The site on the AlpA family phage regulatory protein of Geoanaerobacter pelophilus posed a mixed chemical problem. Several arginines and a lysine lay among a tryptophan and other nonpolar residues, so a binder had to accommodate positive charge while covering hydrophobic surface. All structures and outcomes described here were predicted by a structural model and, though plausible, have not been verified by measurement.

Target sequence: MGNLCGQSDSTTDRLIRLNEVLERIPVSRSTWWAGVKSGRFPAPVRNLGPRIAAWRLSIIMKIAKGEGWQ

Starting sequence of the 78-residue minibinder: PSVAEIAKRLKKKASKQFRGKSKKIMRRVYKAADEYARDVLREPGSLDKVIDDYMDDLMALVIELEEAMAAGEEEENQ

Structure prediction before any mutation:
Amino acid sequence: MGNLCGQSDSTTDRLIRLNEVLERIPVSRSTWWAGVKSGRFPAPVRNLGPRIAAWRLSIIMKIAKGEGWQ
Amino acid sequence: PSVAEIAKRLKKKASKQFRGKSKKIMRRVYKAADEYARDVLREPGSLDKVIDDYMDDLMALVIELEEAMAAGEEEENQ
């Protein structure tokens, strides 16, 4: 039995570090940061402060599927 | 490994990775590296993994600082 109603989309989202991002989006670290600089890839979330580089999993999954991330 | 040793390791990696950045940016990077070194002994996981995570954090900081400087420069020229 799948856990269909146990987690809503808003409660299943989490923050992931760059290692986990690159597992889903097979680019080099340098390519990823170049994309962040150019706006091709999302910037890290800011509400954790400038000391933490993390991304929302939902946004990374959209990119991995070939969809827009906004 | 001591906090000072970890801080030196982070700063050495940062000086190589961010070679040529402005003195203003590098001062902020080294301050962050000192703060990260104080936190590393409280983090779970291997030392190498934690240091790599902090290097990614420093890269994000540098990008944010460069964008802020460029945005201010564009506003001044407009």
């Amino acid at each position: 039995m799948g856990n269909l109603c146990g987690q809503s989309d808003s409660t299943t989202d989490r923050l992931i570090r760059l290692n986990e991002v690159l597992e889903r989006i097979p680019v080099s670290r340098s390519t990823w940061w170049a994309g962040v600089k150019s706006g091709r890839f999302p910037a890290p979330v800011r509400n954790l402060g400038p000391r933490i580089a993390a991304w929302r999993l939902s946004i990374i999954m959209k990119i991995a599927k070939g969809e827009g991330w906004q | 490994p001591s906090v000072a040793e970890i801080a030196k390791r982070l700063k050495k990696k940062a000086s190589k990775q961010f070679r040529g950045k402005s003195k203003k940016i590098m001062r902020r990077v080294y301050k962050a590296a000192d703060e990260y070194a104080r936190d590393v002994l409280r983090e779970p996981g291997s030392l190498d993994k934690v240091i790599d995570d902090y290097m990614d954090d420093l890269m994000a900081l540098v990008i944010e600082l460069e964008e802020a400087m460029a945005a201010g420069e564009e506003e001044e020229n407009q």

The binder met the target mainly through its third helix, with support from its second. Each mutant was compared with the parent sequence, meaning the best design up to that point. Mutations always refer to the binder, and target residues are identified as such.

## Mutant 1

In Y36R/D53Y/I63T, the original Y36 had lain against target R51 and hydrogen-bonded to its backbone, D53 had contacted target R17, and I63 had covered target W33 and K37. As a result of these mutations, predicted affinity decreased. Y53 found a hydrogen bond to target N19, but R36 and T63 only grazed the target. Weaker packing probably contributed, as did positive charge from binder R36 and R28 near target R51.

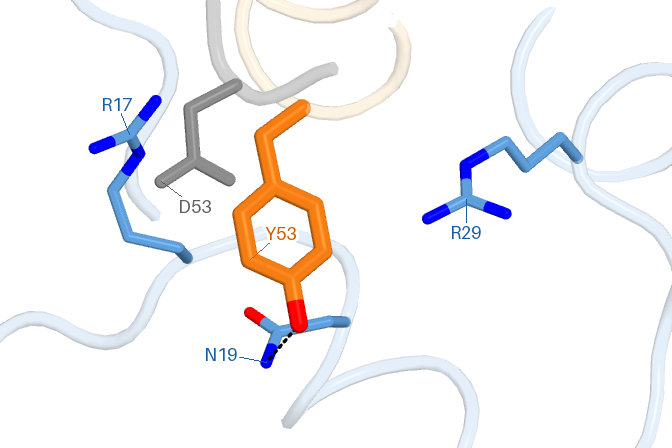
D53Y is shown with target R17, N19 and R29, with the old side chain in gray, the new one in orange and target residues in blue. Dashes in these pictures mark polar contacts in a single prediction; the text follows the consensus of the predictions, so the two can differ.

## Mutant 2

D56P/E67M replaced an aspartate that had rested against target L18 and formed a salt bridge with target R29, along with a glutamate that had brushed target R46. In essence, the pair pushed predicted binding sharply downward. No reliable complex was modelled. Proline both removes the charge and tends to disrupt a helix, making it the likelier cause.

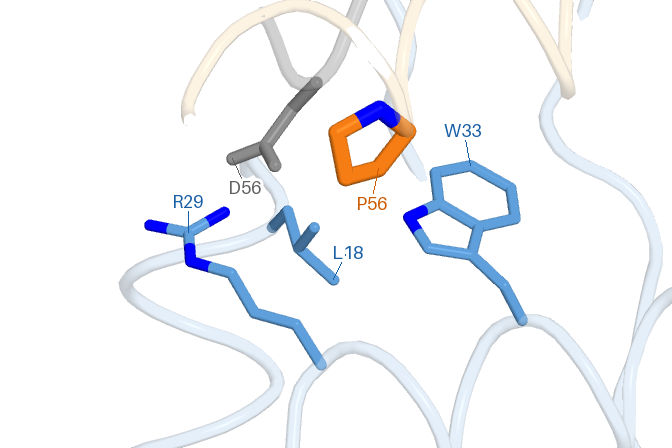
D56P is shown with target L18, R29 and W33.

## Mutant 3

D53N/D56T neutralized the aspartates facing target R17 and R29, respectively. It left the binder's predicted hold on the target far looser than that of the parent sequence. The model could not place the binder with confidence, possibly because so much negative charge had been withdrawn from a basic surface.

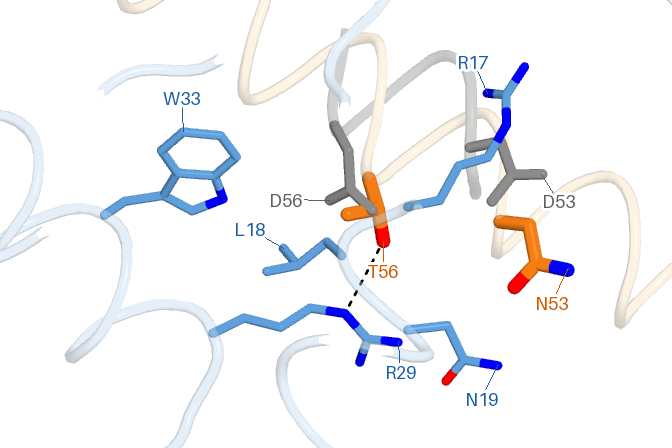
D56T and D53N are shown with target R17, L18, N19, R29 and W33.

## Mutant 4

Y36L/D53V/E66K altered the contacts of Y36 with target R51 and D53 with target R17, and reversed a charge at the fringe of target K37. As a result, computed affinity fell steeply. No dependable binding geometry emerged. Lost polar contacts and a more positive binder were both plausible reasons.

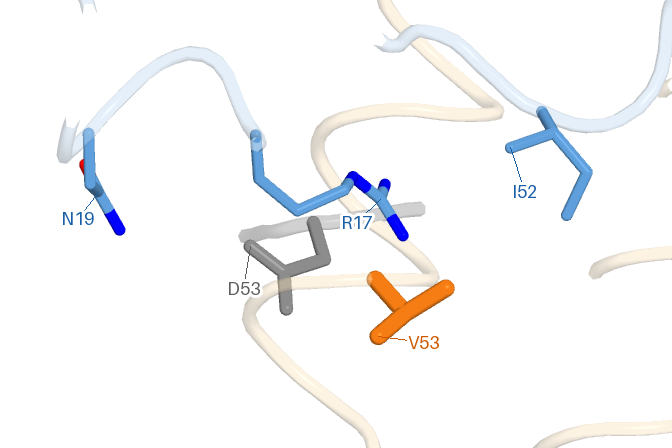
D53V, laid onto the parent's pose, is shown with target R17, N19 and I52.

## Mutant 5

E35L/D56V placed hydrophobic residues where E35 had paired with target R51 and D56 with target R29. Overall, this drove predicted binding far downward. The binder's position became uncertain, presumably because neither leucine nor valine could offset an arginine's charge.

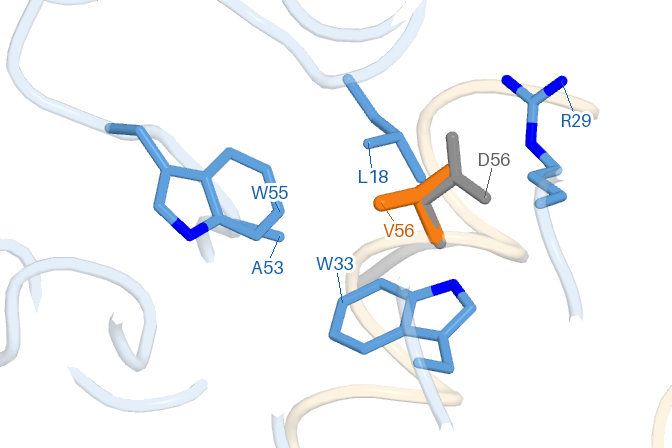
D56V, laid onto the parent's pose, is shown with target L18, R29, W33, A53 and W55.

## Mutant 6

D53N/M59Q/A60W changed the aspartate beside target R17 and two residues that had leaned on target W33. It left the modelled hold tighter, and this mutant became the parent sequence. N53 stayed against target R17 and Q59 against target W33, while W60 reached beyond W33 to target V36, A43 and P44. The large indole probably covered nonpolar surface that alanine could not reach, although its effect was not isolated. The tolerance of D53N here also pointed to D56T as the main liability in mutant 3.

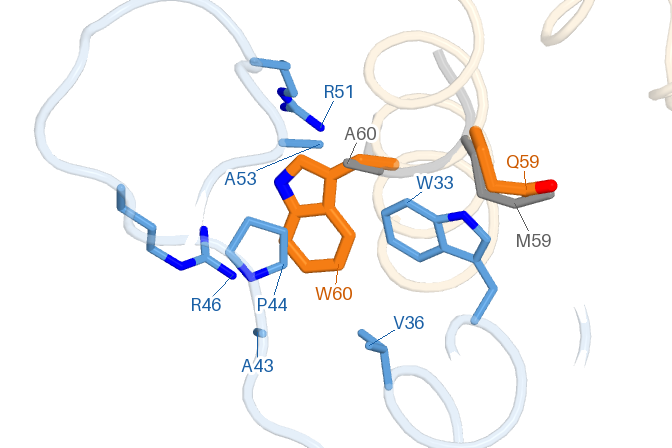
A60W and M59Q are shown with target W33, V36, A43, P44, R46, R51 and A53.

## Mutant 7

Q59M/I63R restored methionine beside target W33 and replaced the isoleucine spanning target W33 and K37. As a result, expected affinity dropped greatly. The model settled on no trustworthy arrangement. Since the starting design had accommodated M59, the likelier culprit was R63, which put positive charge next to a lysine.

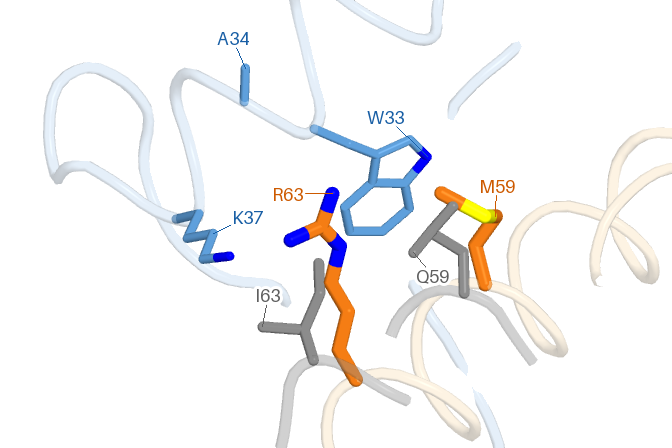
I63R and Q59M are shown with target W33, A34 and K37.

## Mutant 8

E66D/E67Q modified two glutamates that had only skimmed target K37. In effect, it moved predicted binding neither way, and the parent sequence was retained. D66 lost consistent contact and Q67 remained marginal, suggesting that these positions contributed little in this parent.

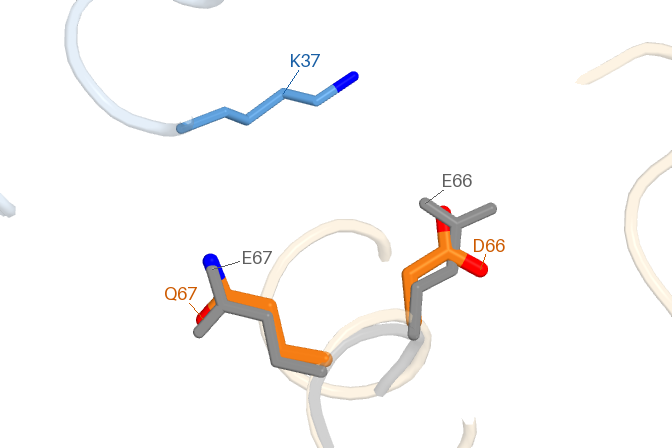
E67Q and E66D are shown with target K37.

## Mutant 9

Y54D/D56Y replaced a tyrosine with no persistent target contact and the aspartate lying against target L18, W33 and R29. It left the predicted hold much looser. No credible complex was obtained. An acid at position 54 evidently did not substitute for one at 56, and removing Y54 may also have disturbed the binder's fold.

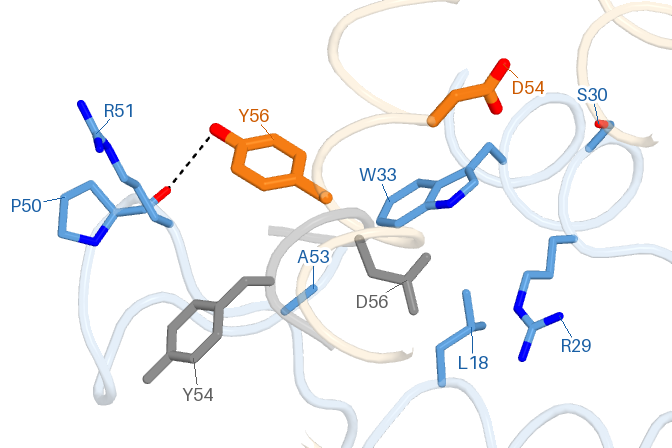
D56Y and Y54D are shown with target L18, R29, S30, W33, P50, R51 and A53.

## Mutant 10

D57N/E64H removed the salt bridges from D57 to target R17 and from E64 to target R46. D57 had also touched target I52 and hydrogen-bonded to the backbone of target A53. As a result of the pair, predicted affinity increased, and the mutant became the parent sequence.

N57 kept the backbone bond, hydrogen-bonded to target R17 and lay against target R51 and I52, while H64 rested on target P50. W60 gained contact with target R46 and a hydrogen bond to the backbone of target G49, and D56 gained one to target W33. A closer fit along this target loop apparently outweighed the lost charge pairs.

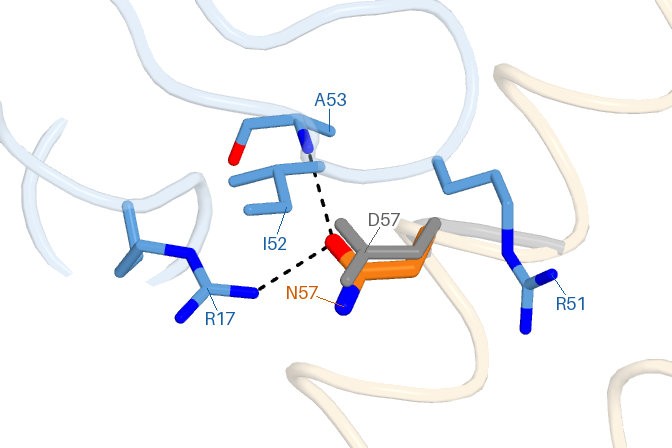
D57N is shown with target R17, R51, I52 and A53.

## Mutant 11

D56S/E67L removed the contacts of D56 with target L18, R29 and W33, and a salt bridge that E67 now made with target R46. Together, the mutations pushed computed binding strongly downward. The binding mode was again unresolved. Proline, threonine, valine, tyrosine and serine had all fared alike at position 56, implicating the missing carboxylate, although each had come with another mutation.

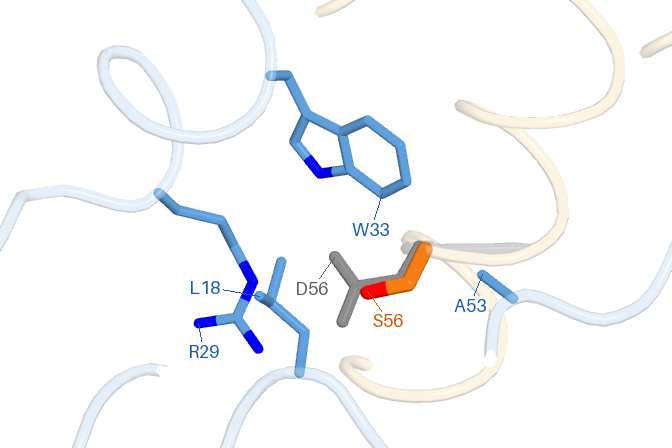
D56S, laid onto the parent's pose, is shown with target L18, R29, W33 and A53.

## Mutant 12

N57D/Q59M/W60A restored three starting residues. N57 had bonded to target R17 and A53, Q59 had touched target W33, and W60 had extended from target W33 to P44 and P50. The reversion left the modelled hold far looser. D57 regained its salt bridge and M59 still met target W33, but A60 reached only target A53, and binder Y36 and N53 also lost packing. Removal of the indole was the most probable cause.

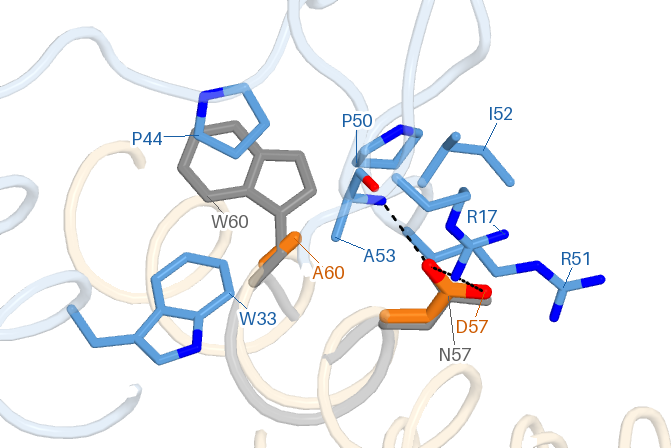
W60A and N57D are shown with target R17, W33, P44, P50, R51, I52 and A53.

## Mutant 13

K49N/A68M changed a lysine that had scarcely reached target N19 and an alanine with no regular target contact. As a result, predicted affinity rose, and this mutant became the parent sequence. N49 hydrogen-bonded to target N19, as did binder D52, while M68 remained off the interface. The shorter, neutral amide probably suited this polar edge better than lysine, though an indirect contribution from M68 was not excluded.

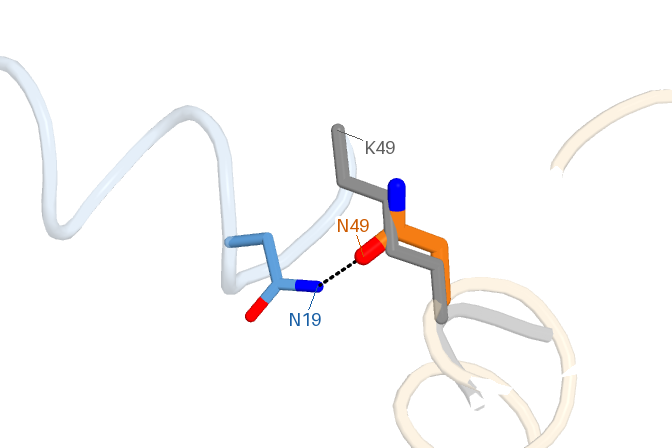
K49N is shown with target N19.

## Mutant 14

V50L/I63F enlarged a valine outside the interface and the isoleucine against target W33 and K37. On balance, it shifted predicted binding in neither direction, so the parent sequence stood. F63 additionally reached target V36 and L50 stayed clear of the target, while binder N53 lost its backbone hydrogen bond to target R17. The gain and loss may have cancelled.

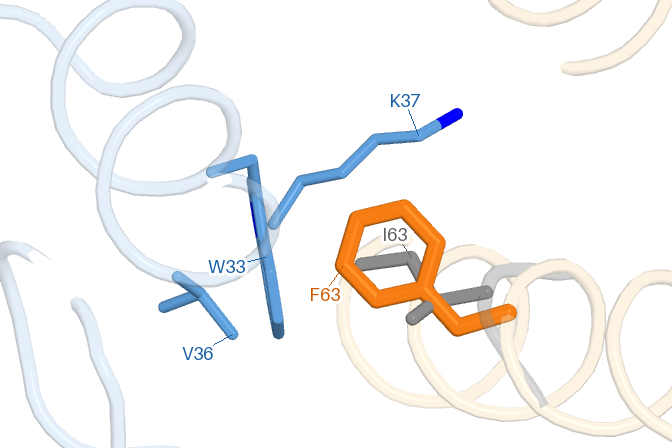
I63F is shown with target W33, V36 and K37.

## Mutant 15

V3A/I63F paired the same change over target W33 and K37 with a smaller residue at a noncontacting position in the first helix. It left the expected hold about as it was, and was not adopted. F63 again reached target V36, this time with no loss elsewhere, suggesting that the extra bulk was tolerated but added little.

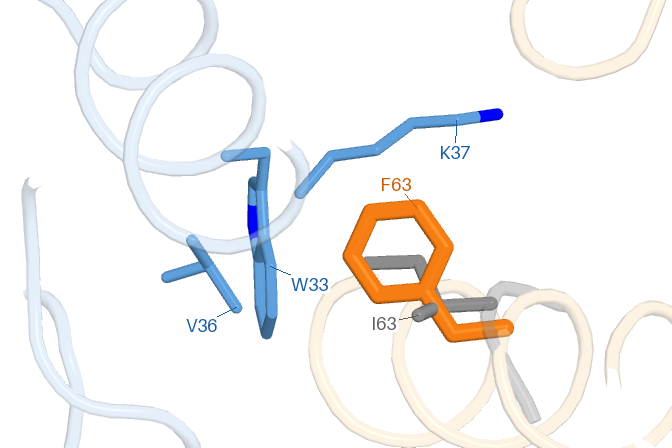
I63F is shown with target W33, V36 and K37.

## Mutant 16

E35F/E66D altered glutamates that formed salt bridges with target R51 and K37, respectively. As a result, modelled affinity decreased. Neither new residue engaged the target consistently, and target R51 lay against binder W60, L61 and H64 instead of Y36. Because E66D had been tolerated in mutant 8, loss of E35 was the likelier cause, although E66 had been less engaged in that earlier parent.

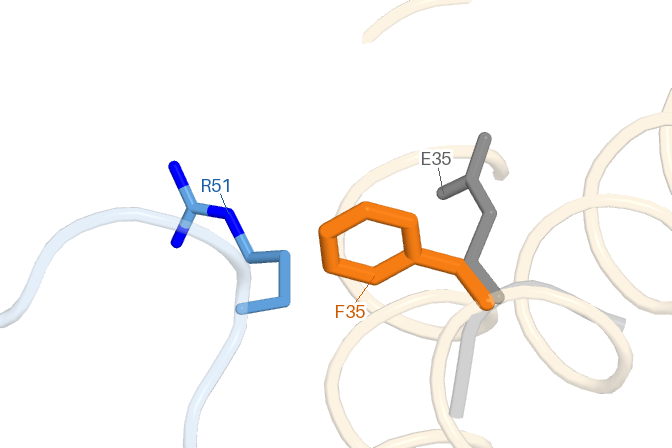
E35F is shown with target R51.

## Mutant 17

Y36K/I63V replaced the tyrosine against target R51 and shortened the isoleucine over target W33 and K37. Taken together, these sent predicted binding steeply downward. K36 lost touch with the target, and V63 retained only target K37. The salt bridge from binder E35 to target R51 also vanished, as did hydrogen bonds from binder D52 and N53. As in mutant 1, a cation at 36 combined with a smaller residue at 63 seemed to weaken both patches.

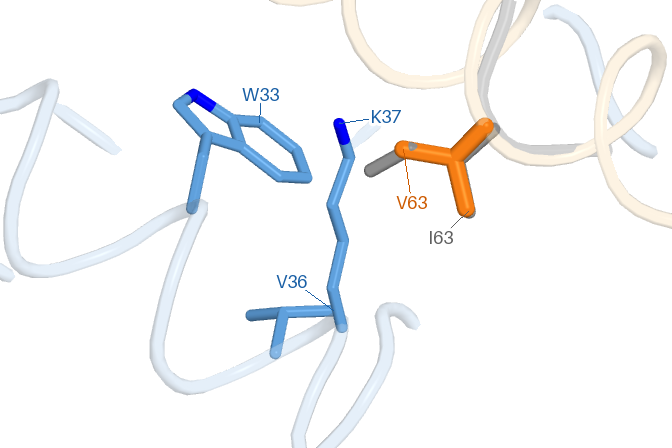
I63V is shown with target W33, V36 and K37.

## Mutant 18

K13R/Q17R/Y54A changed three residues that had no lasting contact with the target. It left the predicted hold looser than that of the parent sequence. The binder's new R17 came marginally close to target R29, binder R28 approached target R51, and W60 lost its contacts with target G49 and P50. Charge repulsion or poorer support for the third helix without Y54 may have been responsible, but the contacts did not settle which.

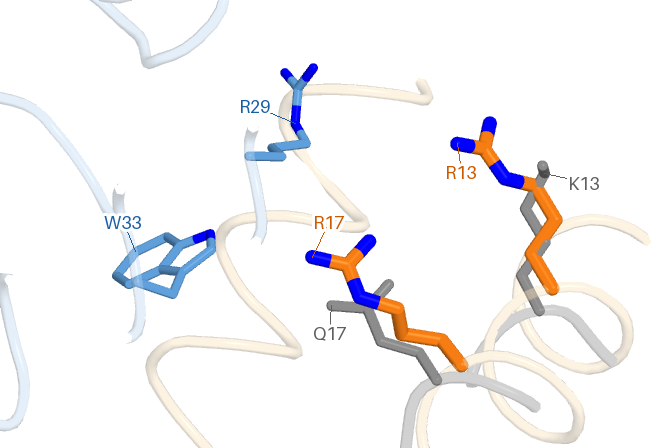
Q17R and K13R are shown with target R29 and W33.

## Design implications

The best design was mutant 13, which carried K49N/D53N/D57N/M59Q/A60W/E64H/A68M relative to the start. It was predicted to bind far better than the starting design, with a confidently modelled interface.

Final sequence: PSVAEIAKRLKKKASKQFRGKSKKIMRRVYKAADEYARDVLREPGSLDNVIDNYMDNLQWLVIHLEEMMAAGEEEENQ

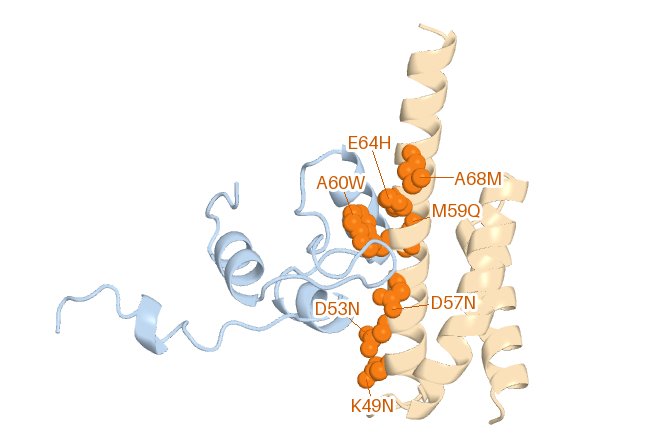
The final complex is shown with the target in pale blue, the binder in pale orange and the side chains that differ from the start as orange spheres.

Although mutations were never tested singly, the predictions favored a hydrophobic anchor flanked by precisely placed polar groups. They favored tryptophan at binder position 60, spanning target W33 and the loop around P44 and P50, and isoleucine or phenylalanine at 63, covering target W33 and K37. Acids were preferred at 56, facing target R29, and at 35, where glutamate and the neighboring Y36 held target R51.

Not every target arginine needed a countercharge. Neutral asparagines at 53 and 57 suited target R17, histidine at 64 suited target P50, and asparagine at 49 suited target N19. The predictions argued against replacing D56 or E35, shrinking W60 or I63, and placing positive charge at 36 or 63 beside the target's own basic residues.